# Reshaping a nanobody against an N-acetyltransferase domain

The target, an N-acetyltransferase domain-containing protein from Planctomycetota: MITNLKKQHAAQVANLHIKGISTGFISSLGVGFVTALYESIAEDKNSFGFVALEDDKVLGFAAFSSNLSKLYKFVIWKKGLKFGFIVARRMLSIQNIKKIGANLFYPKKMKQMNLPDAELLSIVVAPEGRGKGIAKQFTEAGLEECRKRQIEKVKVLVAADNEAANKLYQKCGFQLAAQIDSHGVKSNVFVVKVRNIGI

The starting binder, a 116-residue nanobody: QVQLVESGGGLVRTGGSLRLSCAASGSTSDILLTKWYRQAPGLQREWIATIWKTGYIDYASSVEGRFTGSRENEETVYLYLNNLEPEDTAVYYCEVYLLRTGKSYWGQGTQVTVSS

Here is the predicted structure of the unmutated complex.
């Protein structure tokens, strides 16, 4: 059963994010940071998400933002002091400094490439939730919410070797726009024009 | 370094059609996308279409349905202008974006004039 992501779901969502995207930079910042991120996504008017619930257990989640720059500013403004220490300790590595910089300038780079601002940020489904079509339902619900918000186009980045995710987005009407190198990983950039789906 | 030459502009009557081309030379293997813009006198440059290396094409709403892009190869793209109106009169430019450097290169433009 799929419902809107709310602040109360953030802790379970953060745990799923870290387990499902365990090698990502965001996960490396720790569960406290990831929880605050999903609380911010639930509070930010330019962001939204969904959870799949079974007896109050989150089996999966998805997150979207219509403006990632504003989301970053919202997180920094609201949570900045708490996160300043965490980020400072990560800056002891040159690679982490580059990753922090890349994340801060990511929305501008995408705009320079004429890619849409709206983005499907992440989808994670726990093993016990797999095989139930949850990720497809999240994607479809998110595109319908984008339509209601008059968002014309949505992008998603996915590792080129993530066969299941690539197939999911293609089935949901996304088209491959570009292949780029992101942090040493080849990524596919998919875009969908929301008005052309189911209209 | 990439050099761009637009061509195919000219004078056409209302309702007519033209095919514009954008030909790139130099270090062209790194081109990720080519964009078409136009600029009418006294107005700001307007984005019209983006033609990606993958074959994906995105259009501005002002020209969707009338203009069609295509990619011949890594160096050459076309913009087919159909059902032209006097408001389409402008200098048409192409821009290429290189993935590895993040740099863009521009052509000098080609004039399209639509007479009533």

Let's begin with the site, numbering each chain sequentially rather than by an antibody scheme. The nanobody met two main stretches of the target: a helix and loop from Gln112 to Leu115, and a strand from Gln175 to Ile180. Every structure and outcome you'll hear about was computed, not measured.

## p.Asp58Val and p.Leu99Asp

In the binder's CDR2, Asp58 formed a salt bridge with the target's Lys153, while Leu99 in CDR3 lay against the target's Ile180. In the predictions, replacing both seemed to give far weaker binding than the starting design, our current lead. No reliable pose emerged, and the pair couldn't tell us which substitution mattered.

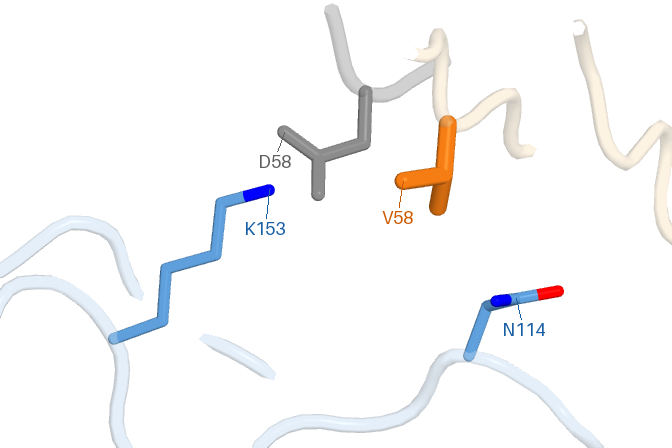
Close-up of p.Asp58Val, with the old side chain gray, the new one orange, and target residues Asn114 and Lys153 blue. These views use one predicted model apiece and draw its polar contacts as dashes; the text goes by what most predictions agree on, which may be fewer bonds.

## p.Thr54Val and p.Tyr56Phe

Each of these substitutions removed a hydroxyl from CDR2. Thr54 had hydrogen-bonded to the backbone of the target's Leu176 and Ala177, and Tyr56 had rested on the target's Gln175, Ala177 and Val191. With both applied, predicted binding fell steeply, and the pose became uncertain. Valine resembles threonine in shape but cannot hydrogen-bond through its side chain, which may have contributed.

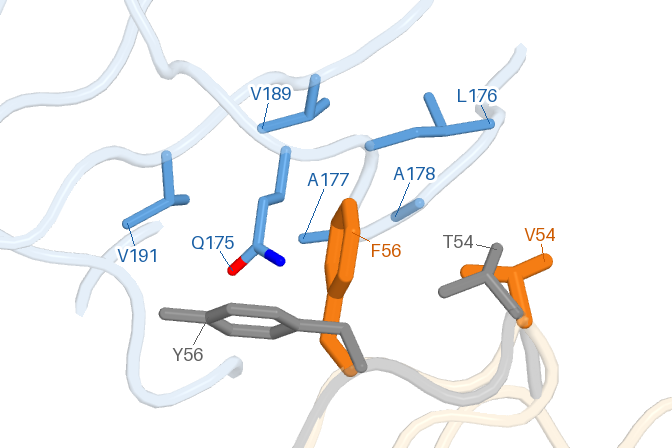
p.Tyr56Phe and p.Thr54Val laid onto the earlier pose, near target residues Gln175, Leu176, Ala177 and Val191.

## p.Asp58Val

Here the binder's Asp58, partner of the target's Lys153, was replaced alone. This was expected to weaken the complex severely, and it gave no dependable pose. So this substitution sufficed for a large loss in the starting design, perhaps because that arrangement relied on the salt bridge.

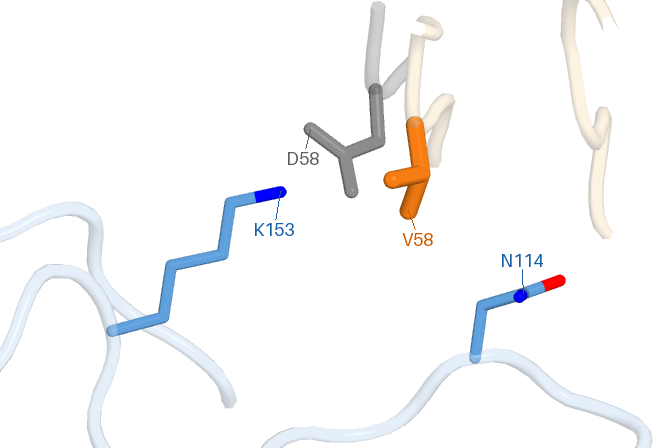
p.Asp58Val beside target residues Asn114 and Lys153.

## p.Leu32Pro

Over in CDR1, Leu32 leaned on the target's Met113. The proline variant brought no predicted gain or loss to speak of, and the current lead stayed. Pro32 made no consistent contact, suggesting that the leucine's contribution had been small.

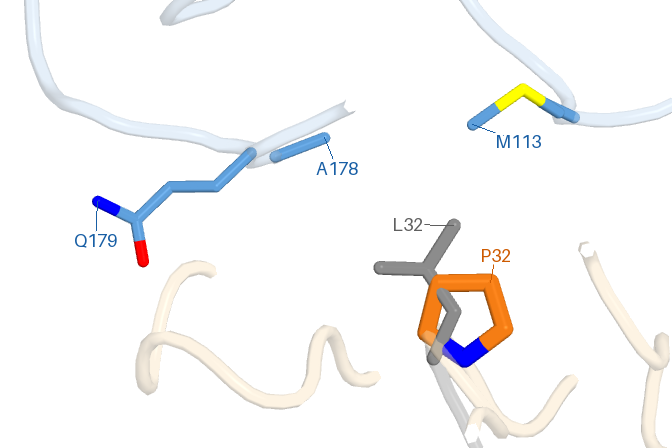
p.Leu32Pro with target residues Met113, Ala178 and Gln179.

## p.Lys35Ser

Also in CDR1, Lys35 hydrogen-bonded to the backbone of the target's Gln112 and lay against its Asn114. With serine, the modelled interface was much worse than the current lead's. The binder found no convincing placement. Serine was probably too short to deliver a hydrogen-bond donor where lysine had.

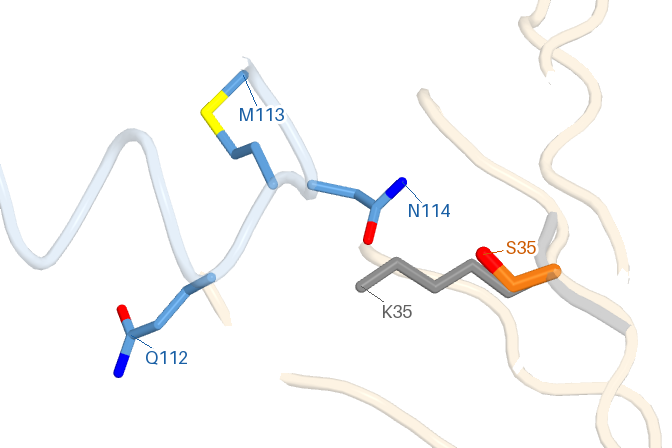
p.Lys35Ser laid onto the earlier pose, by target residues Gln112, Met113 and Asn114.

## p.Trp52Phe and p.Arg100Gly

Trp52 in CDR2 covered the target's Leu115, Ala177 and Ala178, whereas Arg100 in CDR3 had no regular partner. This variant seemed, by prediction, to bind more strongly, and it became the current lead. Phe52 kept all three contacts, and Gly100 made none. A smaller ring may have suited that nonpolar patch, or glycine may have relaxed CDR3; the contacts didn't settle it.

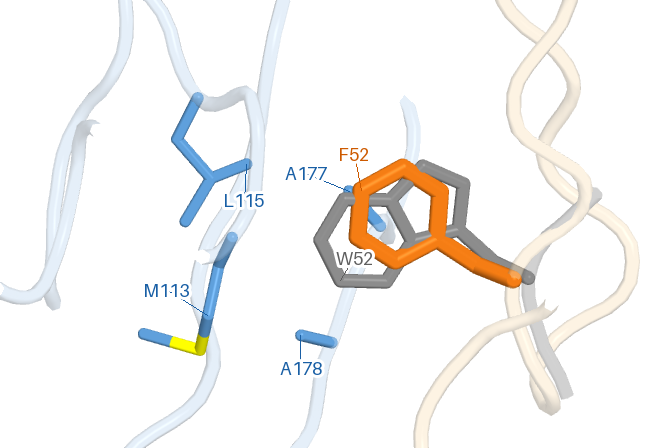
p.Trp52Phe with target residues Met113, Leu115, Ala177 and Ala178.

## p.Leu32Ser and p.Tyr97Arg

Both old residues, Leu32 in CDR1 and Tyr97 in CDR3, touched the target's Met113. When they were replaced, computed binding dropped sharply. Ser32 had no lasting contact, and Arg97 only grazed the target's Gln112. The binder also lost the hydrogen bond from Lys35 to Gln112, and the packing of Trp47 on Asn114 and Phe52 on Ala178. Since position 32 had tolerated proline, I'd suspect the arginine, though it wasn't tested alone.

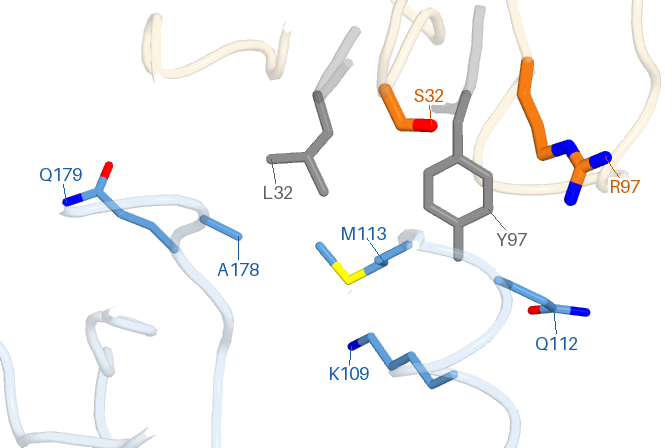
p.Tyr97Arg and p.Leu32Ser near target residues Lys109, Gln112, Met113 and Ala178.

## p.Phe52Leu and p.Thr54Ser

These substitutions trimmed the binder's Phe52, which sat on the target's Leu115, Ala177 and Ala178, and Thr54, which gripped the backbone at Leu176 and Ala177. Together they were expected to weaken the complex greatly. No trustworthy pose resulted. Serine retained a hydroxyl, so the trouble may have been the missing ring, the missing methyl group, or both.

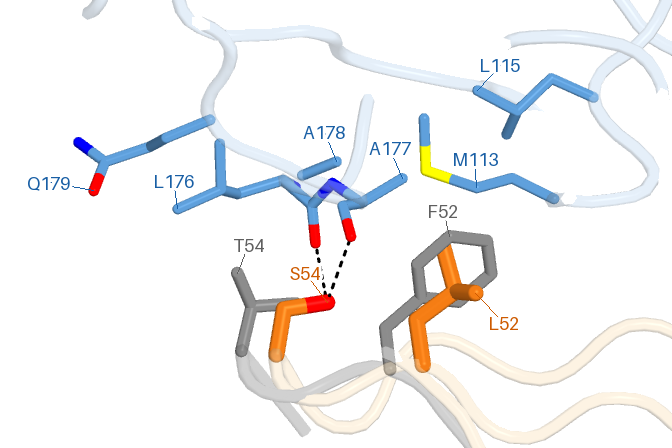
p.Thr54Ser and p.Phe52Leu with target residues Leu115, Leu176, Ala177 and Ala178.

## p.Asp58Val

In the current lead, which carried Phe52 and Gly100, the binder's Asp58 formed salt bridges with the target's Lys153 and Lys193. The valine variant was a keeper: predicted to bind better, it became the current lead.

Val58 settled against the target's Asn114. The binder's Lys35 and framework Trp47 gained hydrogen bonds to that same asparagine, and Phe52 picked up the target's Met113 as Leu32 and Tyr97 let go of it. Notice that this very substitution had been badly damaging before. The intervening changes perhaps allowed a shifted fit in which bonds to Asn114 outweighed the salt bridges.

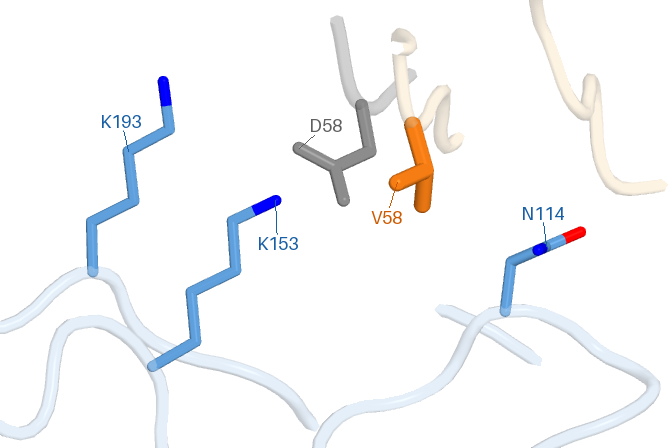
p.Asp58Val with target residues Asn114, Lys153 and Lys193.

## p.Thr54Tyr

The binder's Thr54 both touched and hydrogen-bonded to the target's strand at Leu176 and Ala177. With tyrosine, the computed interface was far poorer than the current lead's. Tyr54 lay along the target's Leu176, Ala177 and Ala178, and the binder's Leu32 also reached Ala178, but the backbone hydrogen bonds from position 54 vanished. Extra packing apparently couldn't replace a hydroxyl held close to the strand.

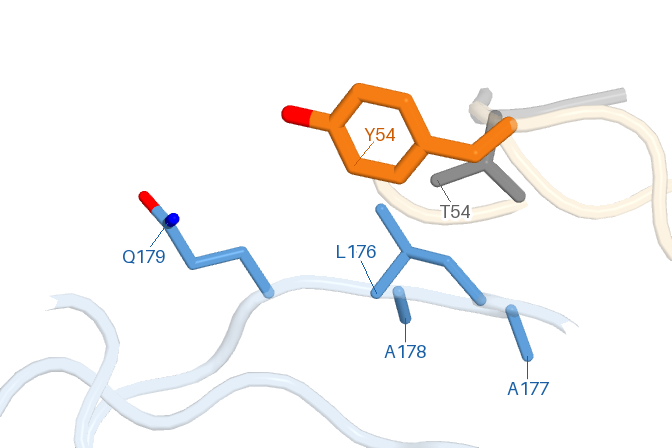
p.Thr54Tyr along target residues Leu176, Ala177, Ala178 and Gln179.

## p.Phe52Met and p.Tyr56Ala

The binder's Phe52 now spanned the target's Met113, Leu115, Ala177 and Ala178, with Tyr56 alongside on Gln175, Ala177 and Val191. The double variant seemed to bind far more weakly in the predictions, with no settled pose. Losing both rings probably stripped away too much packing surface, although we couldn't divide the blame.

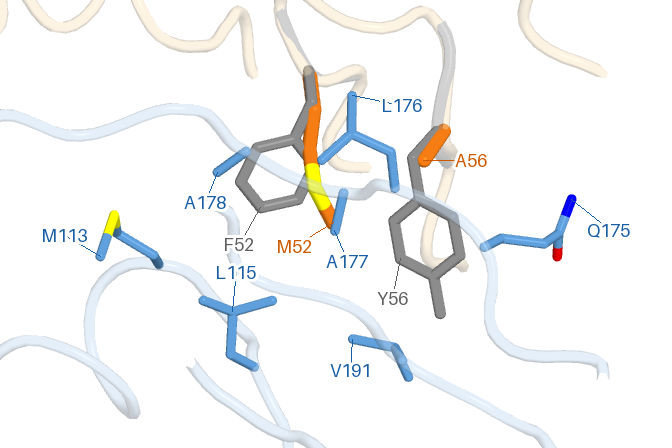
p.Phe52Met and p.Tyr56Ala laid onto the earlier pose, near target residues Met113, Leu115, Ala177 and Val191.

## p.Tyr56Arg

This time the binder's Tyr56, over the target's Gln175, Ala177 and Val191, changed alone. With arginine in place, predicted binding plunged, and no credible pose remained. A flexible, positively charged chain was presumably a poor match for this largely nonpolar spot.

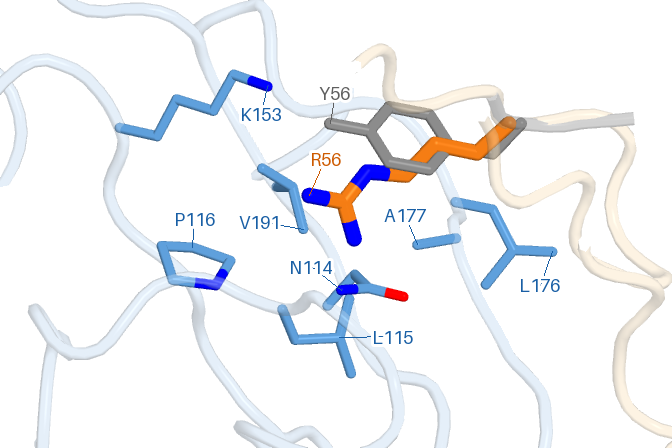
p.Tyr56Arg laid onto the earlier pose, among target residues Leu115, Lys153, Ala177 and Val191.

## p.Phe52Gln and p.Leu99Glu

Here polar side chains replaced the binder's Phe52, on the target's Met113, Leu115, Ala177 and Ala178, and Leu99, on its Ile180. The pair was expected to weaken the complex considerably.

Gln52 gave up the ring's packing for one hydrogen bond to the target's Met113 backbone. Glu99 formed a salt bridge with the target's Lys109 and a hydrogen bond to its Asp181 backbone. The binder's Thr54 shifted its packing from Leu176 to Ala178, and Tyr97 met Gln112. My inference is that uncovering the nonpolar patch cost more than these new contacts returned.

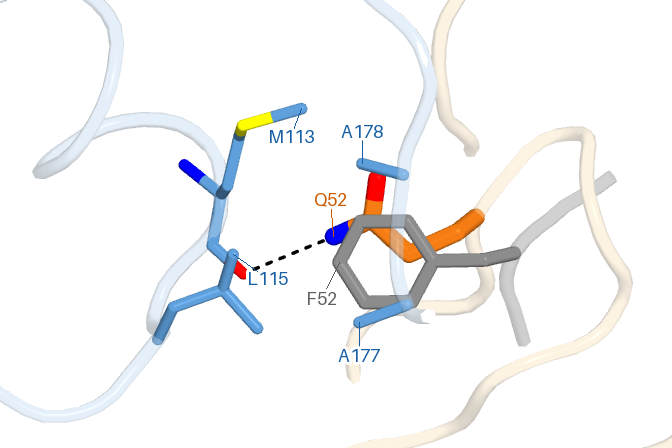
p.Phe52Gln with target residues Met113, Leu115, Ala177 and Ala178.

## p.Ile57Leu and p.Leu99Asp

Ile57 in CDR2 had no persistent target contact, and Leu99 in CDR3 still rested on the target's Ile180. This variant was predicted to bind better and took over as the current lead.

Leu57 stayed clear of the target, while Asp99 made a salt bridge with the target's Lys109 and a hydrogen bond to its Asp181 backbone. The binder's Leu32 took up Ile180, and Thr50 stopped packing against Asn114. Glu99 had found the same partners, but here Phe52 was intact. The acid plausibly helped, though I can't exclude an indirect effect of Leu57.

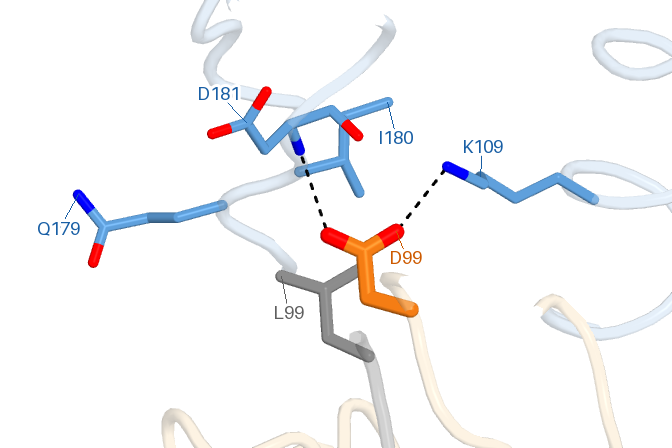
p.Leu99Asp with target residues Lys109, Gln179, Ile180 and Asp181.

## p.Tyr56Asp

The binder's Tyr56 still covered the target's Gln175, Ala177 and Val191. With aspartate, the modelled interface was far worse than the current lead's, and the pose was unresolved. A short, charged side chain probably left this surface bare. Neither sign of charge had suited it.

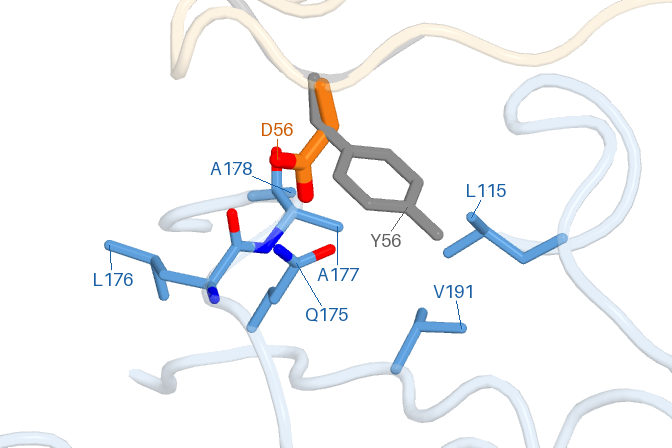
p.Tyr56Asp laid onto the earlier pose, near target residues Gln175, Ala177 and Val191.

## p.Tyr56Met

Methionine offered an uncharged, flexible replacement for the binder's Tyr56 on those same three target residues. In the predictions, this variant seemed to bind much less strongly. Met56 kept the target's Ala177 and Val191 but missed Gln175. The binder's Lys35 added packing on Gln112, and Thr54 gained a hydrogen bond to the Leu176 backbone, yet these didn't compensate. Being hydrophobic was apparently not enough; tyrosine's broad ring, and possibly its hydroxyl, mattered.

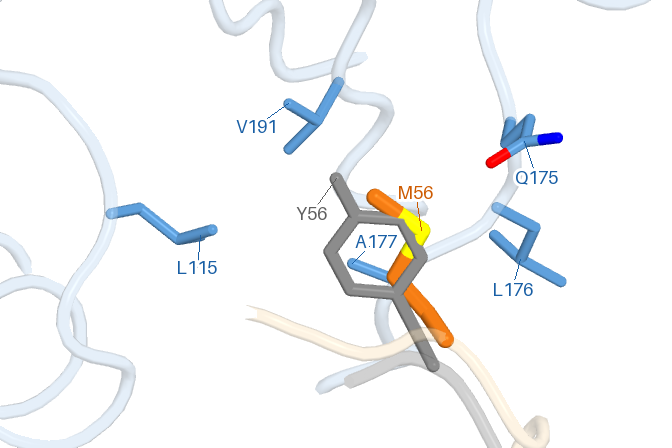
p.Tyr56Met with target residues Leu115, Gln175, Ala177 and Val191.

## p.Lys35Gln and p.Thr54Phe

The binder's Lys35 hydrogen-bonded to the target's Gln112 and Asn114, while Thr54 touched Leu176 and bonded to the Ala177 backbone. With both replaced, predicted binding went down drastically, and no firm pose appeared. Glutamine lacked lysine's charge and reach, and phenylalanine had no hydroxyl. Earlier single substitutions suggested that either could have hurt.

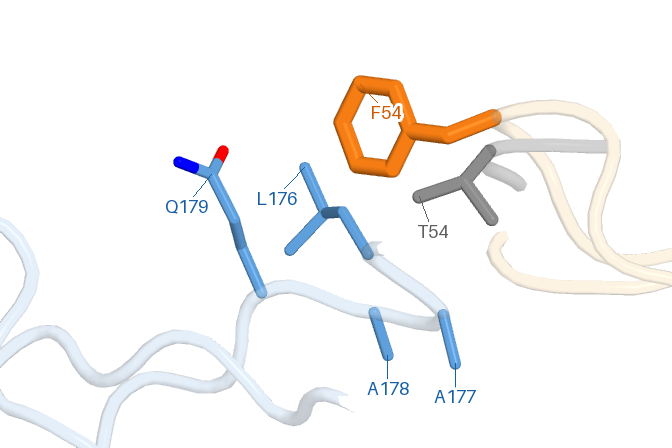
p.Thr54Phe beside target residues Leu176, Ala177, Ala178 and Gln179.

## The resulting design

The best design overall carried p.Trp52Phe, p.Ile57Leu, p.Asp58Val, p.Leu99Asp and p.Arg100Gly. It was predicted to bind far better than the start, with a confidently modelled interface.

Its sequence: QVQLVESGGGLVRTGGSLRLSCAASGSTSDILLTKWYRQAPGLQREWIATIFKTGYLVYASSVEGRFTGSRENEETVYLYLNNLEPEDTAVYYCEVYLDGTGKSYWGQGTQVTVSS

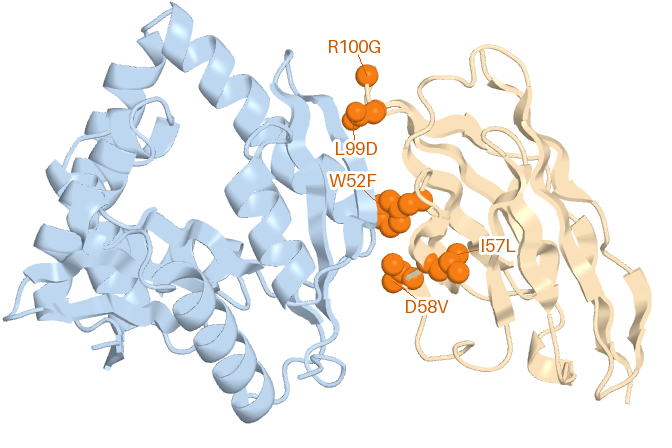
The whole final complex, with the target pale blue, the binder pale orange, and side chains that differ from the start as orange spheres.

## What this target wants from a binder

So what did the predictions favor? At the center, they favored two aromatic binder residues: Phe52 across the target's Met113, Leu115, Ala177 and Ala178, and Tyr56 over its Gln175, Ala177 and Val191. Between them, they preferred threonine at 54, with a short hydroxyl-bearing side chain for the target's strand backbone.

On the helix and loop, they favored a long, charged donor, the binder's Lys35, reaching the target's Gln112 and Asn114, with the binder's Trp47 and Thr50 also bonding to Asn114. In CDR3, the best design placed Tyr97 against the target's Lys109 and Gln112, and an acid at 99 facing Lys109 and the Asp181 backbone.

The predictions argued against shortening Lys35, putting a bulky ring at 54, or giving up the ring at 56. Every variant without a ring at 52 also fared badly, though each carried a second substitution. Finally, they favored valine at 58 only once Phe52 and Gly100 were present, so avoid judging a substitution apart from the design around it.